Pairing a minibinder with the edge of an OB fold

A tryptophan sits partway along a long strand of the target, an OB-fold nucleic acid binding domain protein from Burkholderiaceae. An 80-residue minibinder meets it twice, pairing a strand with its backbone and laying a helix against its side chain. Every structure and effect on binding described here is computed, not measured.

Target: MSEVQTNSQMWAAIDGTLTNDPHRRSPLQRTLRAKLSAIDAKGNEVSVRLITRATSPYYLDMLGFRNGDRVRVIGMMGISVNPVAGNPPHISIDVDSAVRLEGAERTKHTPFERLTERFKFWSTK

Starting binder: MKNKNSIIILKNPFETTKNKNVKITSILILIYPDGTIEETETERIIKLSDLEKVKEQDRLNFKKYANKDLDEALEKAKAQ

Folding the sequences together gives this model.
Amino acid sequence: MSEVQTNSQMWAAIDGTLTNDPHRRSPLQRTLRAKLSAIDAKGNEVSVRLITRATSPYYLDMLGFRNGDRVRVIGMMGISVNPVAGNPPHISIDVDSAVRLEGAERTKHTPFERLTERFKFWSTK
Amino acid sequence: MKNKNSIIILKNPFETTKNKNVKITSILILIYPDGTIEETETERIIKLSDLEKVKEQDRLNFKKYANKDLDEALEKAKAQ
């Protein structure tokens, strides 16, 4: 009969706010975990789990991210069933790239930092 | 409603058809910081032998255009 294959992949790019520091769940795990808050089309806050592999070129950058940072995350979106019946599904992103956006109130910037901002279009820093 | 988040989702369902072709339906959803939504749908038919190459190209294109669209949304929000 039909060889129709209904596979799909869901890619997402989100500018959002971290609601915790990126961390490992245990000393033995190398993946970084974080939560990203975003606003959906209905105006509801959506919490998205970020999973970043240790082989990612963004891994070290993400270690420097902090709760409250504005970030742009691009990656493969996954949806998994919540084990508690009636609860919404878990939404995750397998991070392909992650960049901190300006807006975190860290330290005051100097003119030299404006030059650094011109290199953000690389998305590798 | 003035949210500061922009969300871009690309869903690429595909189905293999007879004659070793694949139909890819791309659904692009743009959610702007002011809550407006743009949604577009396009269709492509490609050879099955090209599928992995097309997937990789689509990944790279998504990253490139998503960054551009998100940058434009940020610049628009700043220009108040």

That tryptophan is W11. Binder residues I8, L10, N12 and F14 make backbone hydrogen bonds with target A13, W11, Q9 and N7. From the binder's helix, F62 and L70 supply nonpolar packing, while R59 and K63 form salt bridges with target D96, and D71 with target R72. Each variant is built on the current lead, the best design so far.

T16H with A66W likely disfavors complex formation, and strongly. Binder T16 only grazes target E3, V4 and Q5, and binder A66 grazes target A13. The variant cannot be placed reliably, so no contacts explain the loss.

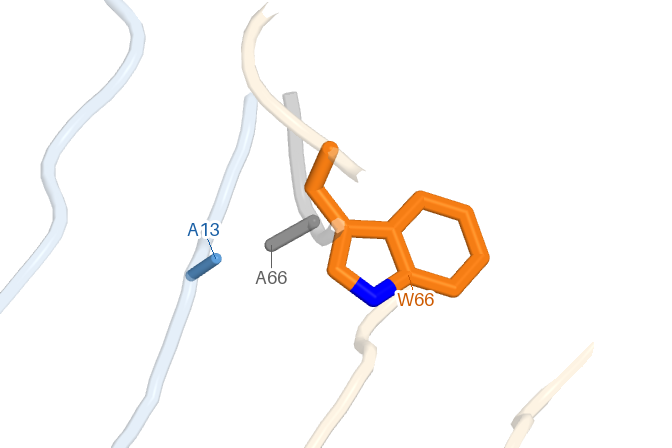
A66W near target A13, overlaid on the earlier pose, with the old side chain gray, the new one orange and the target blue. In every panel, a dashed line is a polar contact in that particular model; the discussion ignores those that don't recur across predictions.

When you put K11L and L70K into the binder, predicted affinity falls. The new L11 rests on target M10, but the pose shifts, and where L70 covered target A13, D15 and R72, lysine merely brushes R72. A positive charge beside that arginine may be unwelcome.

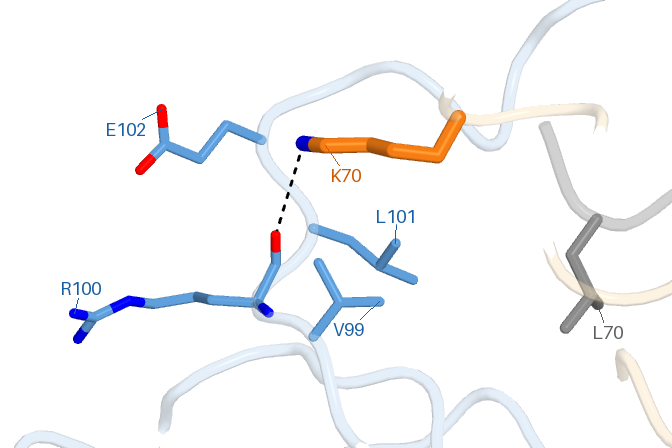
L70K, with the old binder overlaid on the new pose and target V99 to E102 drawn.

The P13K variant's affinity is estimated to be far higher than the current lead's. Proline hardly reaches target N7 and S8, whereas lysine lies against target T6, which binder E15 now also contacts. Proline fits poorly in a paired strand, so removing it may matter as much as adding lysine. P13K is carried forward.

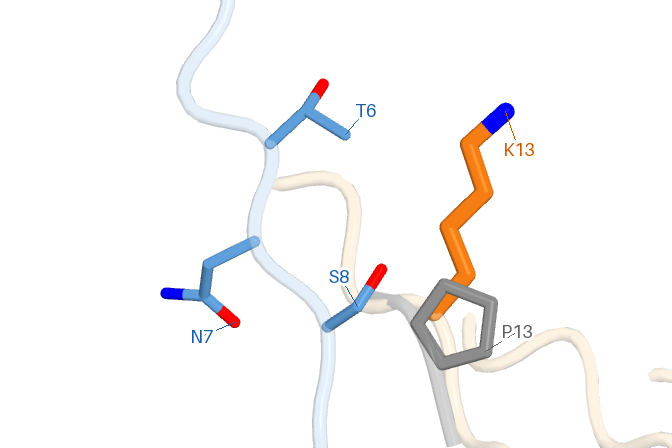
P13K beside target T6, N7 and S8, with the old binder overlaid on the new pose.

Checked in silico, S26V with L70W looks like a large downgrade. Binder position 26 lets go of target F119, position 70 loses target A13, D15 and R72, and the pose moves. Tryptophan may be too bulky for leucine's place, though the two substitutions cannot be separated.

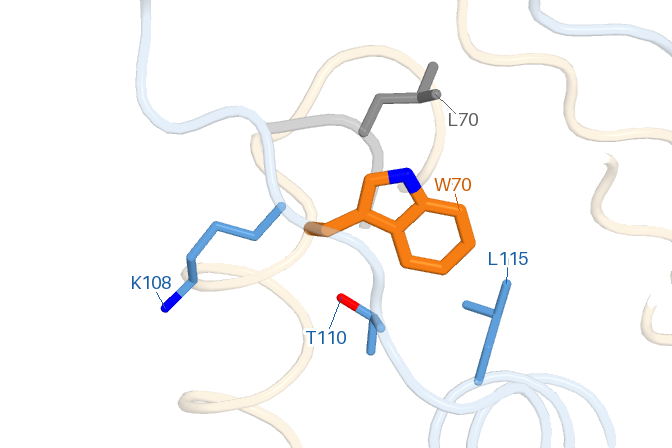
L70W, with the old binder overlaid on the new pose and target K108, T110 and L115 drawn.

For K18H, the predicted verdict is neutral for binding. This binder loop residue trades a glancing touch on target S2 for one on E3, so it probably has little to gain or lose. The lead is unchanged.

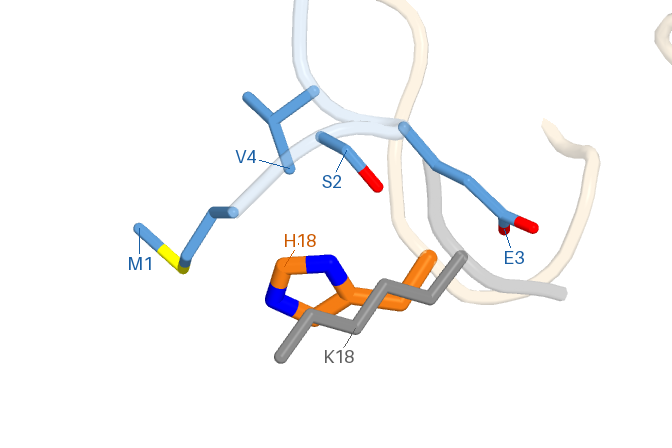
K18H near target M1 to V4.

F14I with S26D likely disfavors complex formation by a wide margin. Isoleucine keeps the backbone bond to target N7 but loses the ring's packing on N7 and Q9, while aspartate gives up serine's contact with target F119. Either loss could be responsible.

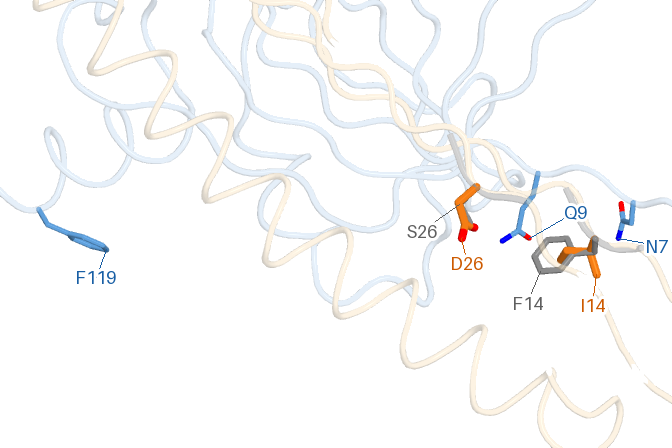
F14I and S26D with target N7, Q9 and F119.

When you put T40W into the binder, modelled affinity holds. Threonine's contacts with target F119 and K120 disappear, and in the shifted pose binder D69 forms a salt bridge with target R72. Gains and losses may cancel, and the lead keeps T40.

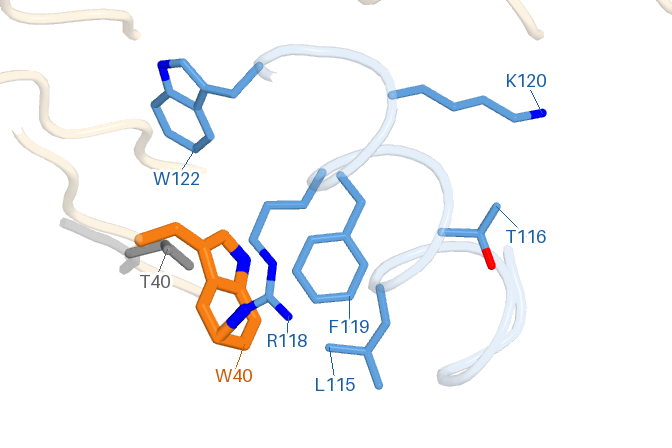
T40W with target residues including F119, K120 and W122.

The affinity of the K13Y and L74N variant is estimated to be lower than the current lead's. Tyrosine leans on target S8 instead of T6, and asparagine turns a faint contact into a hydrogen bond with target D15. That bond may not repay the loss of lysine's packing or of a helix-friendly leucine.

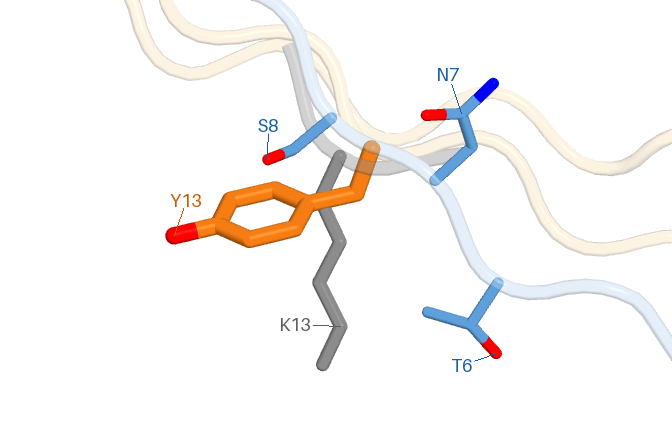
K13Y beside target T6, N7 and S8.

In silico, F14Y with D69K looks like an upgrade. Tyrosine keeps phenylalanine's backbone bond to target N7 and its packing on N7 and Q9. Lysine drops aspartate's contacts with target L115, the pose shifts, and binder I9 settles against target M10. These contacts do not clearly explain the gain, but both substitutions join the lead.

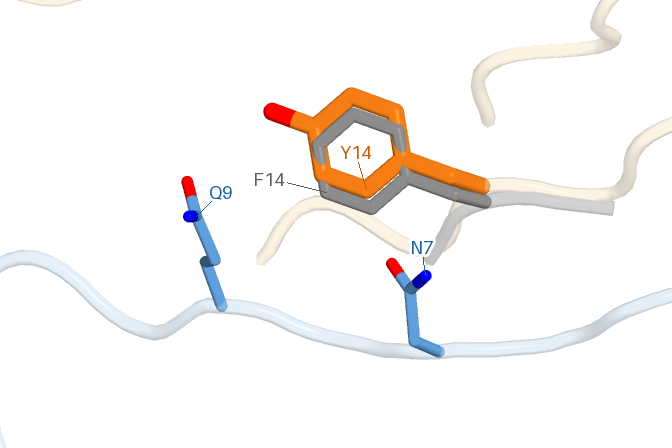
F14Y beside target N7 and Q9.

For K11E with F62A, the computed verdict is strongly destabilizing for binding. Glutamate touches target M10 just as lysine does, but alanine loses all of phenylalanine's packing on target W11, A12, A13 and I74. Uncovering that nonpolar patch is the likelier cause, although the charge reversal could contribute.

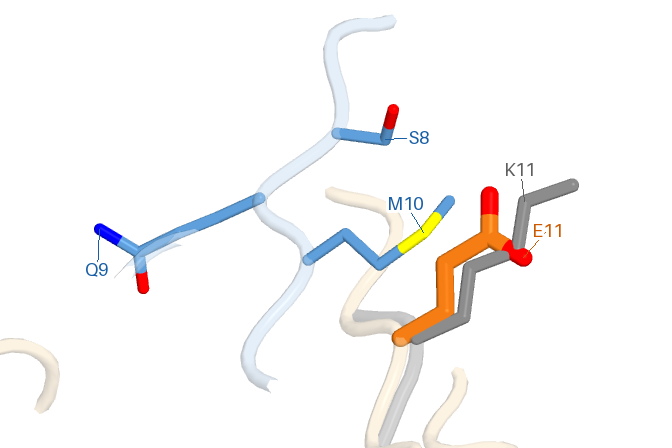
K11E near target S8, Q9 and M10.

L70V likely disfavors complex formation sharply. Leucine spans target A13, D15 and R72, while the shorter valine reaches only R72. This substitution comes alone, so it shows that being hydrophobic is not enough here. Leucine's length and shape seem to matter, which also fits the lysine and tryptophan variants.

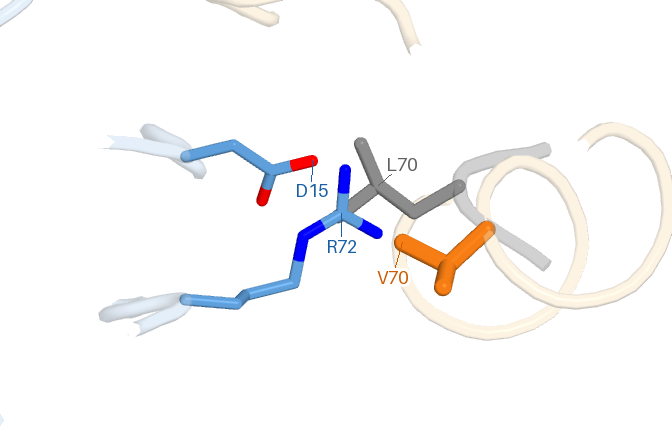
L70V beside target D15 and R72, with the old binder overlaid on the new pose.

When you put I7F and I8K into the binder, predicted affinity drops. Phenylalanine keeps isoleucine's contact with target I14 and adds A38, and lysine preserves the backbone bond to target A13. The contacts leave this decline unexplained.

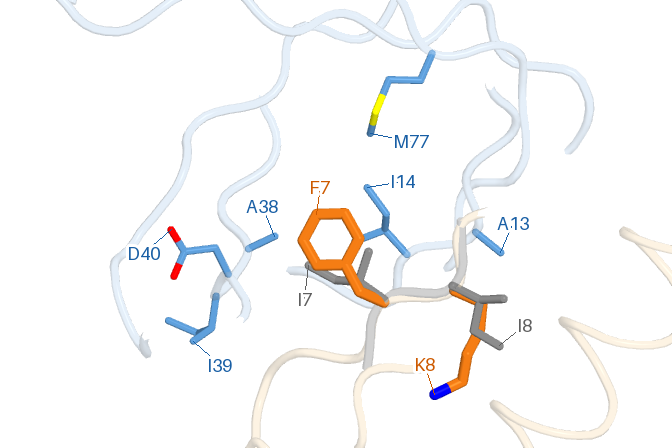
I7F and I8K with target residues including A13, I14 and A38.

The K11R variant's affinity is estimated to be close to the current lead's. Both long, positive side chains lie against target M10 and appear interchangeable, so lysine stays.

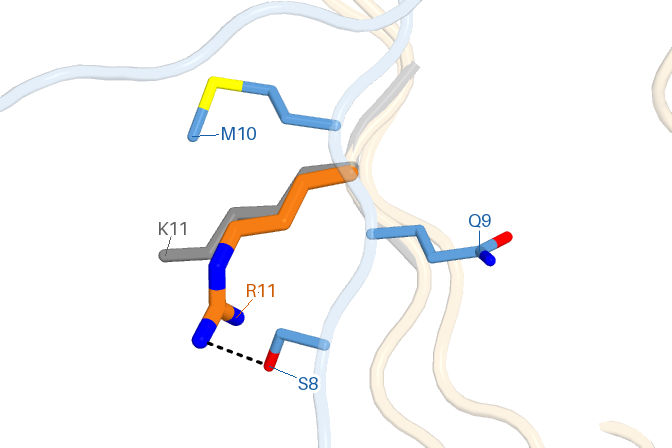
K11R near target S8, Q9 and M10.

Checked in silico, N5D with S6L looks like a better binder. Where asparagine simply rests on target A38 and I39, aspartate hydrogen-bonds to the I39 backbone and forms a salt bridge with target R70. Leucine gives up serine's backbone bond to target D15, while binder K4 gains contacts with target D40 and A41. The new charge pair plausibly anchors a rearranged loop, though neither substitution is tested alone. Both are carried forward.

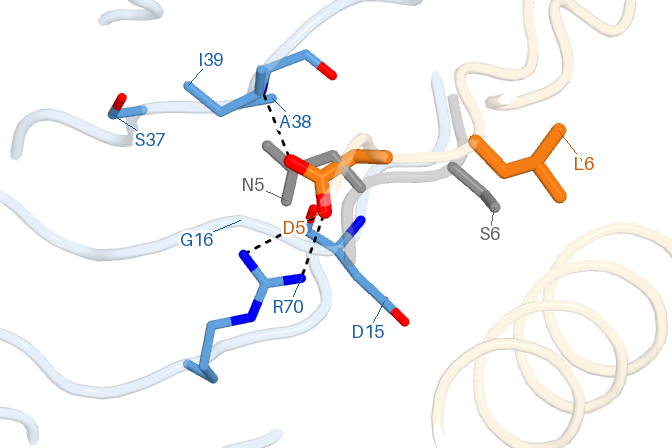
N5D and S6L with target residues including D15, A38, I39 and R70.

For L10P with T16N, the predicted verdict is heavily destabilizing. Proline retains a backbone bond to target W11 and packs against it, but it has no amide hydrogen to donate and may strain the strand. Asparagine loses threonine's backbone bond to target Q5, possibly fraying the end of the pairing.

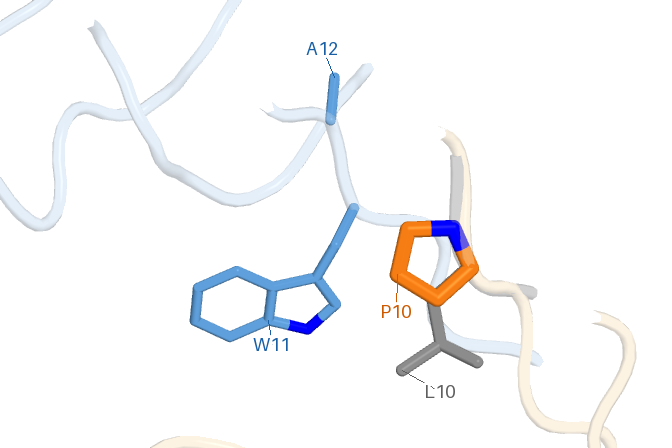
L10P beside target W11 and A12.

I9M with T16W likely leaves complex formation about the same. Methionine firms up a marginal contact with target M77, and tryptophan keeps the backbone bond to target Q5 while covering Q5, T6 and N7. Binder K13 and Y14 lose their packing on target T6 and N7, so the large ring may just displace its neighbors. Neither substitution is kept.

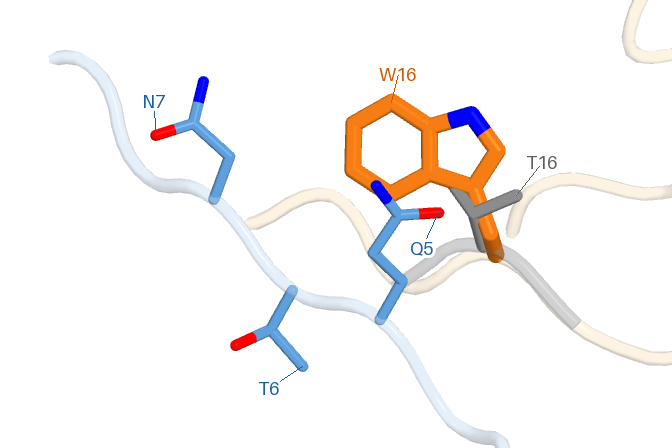
T16W beside target Q5, T6 and N7.

The best design overall carries N5D, S6L, P13K, F14Y and D69K. Its interface is confidently modelled, and it is predicted to bind far better than the starting binder.

Final binder: MKNKDLIIILKNKYETTKNKNVKITSILILIYPDGTIEETETERIIKLSDLEKVKEQDRLNFKKYANKKLDEALEKAKAQ

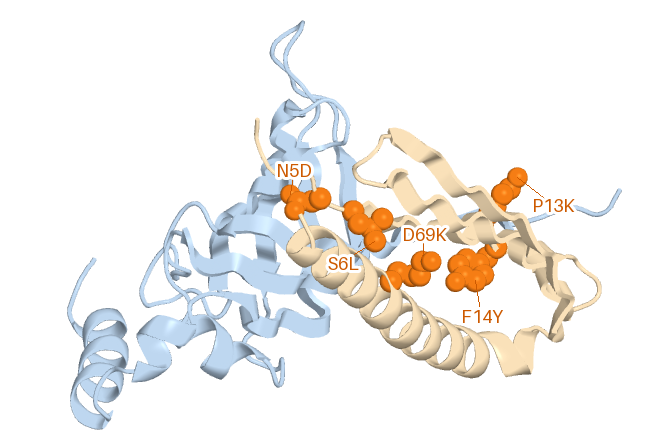
The final complex, with the target pale blue, the binder pale orange and side chains that differ from the start as orange spheres.

The predictions favor a binder that offers this target a regular strand, with positions 8, 10, 12, 14 and 16 pairing with the backbone of target A13, W11, Q9, N7 and Q5. Along it, they prefer lysine at 13 against target T6 and, apparently, an aromatic ring at 14 over target N7 and Q9. In the preceding loop, they favor aspartate at 5 facing target R70, tested together with leucine at 6.

On the binder's helix, the favored arrangement has phenylalanine at 62 covering the patch around target W11 and leucine at 70 spanning target A13, D15 and R72. Positive residues at 59 and 63 face target D96, and a negative one at 71 faces target R72, though these three are never varied. The predictions argue against proline in the pairing strand, a small residue at 62, and a shorter, bulkier or charged one at 70.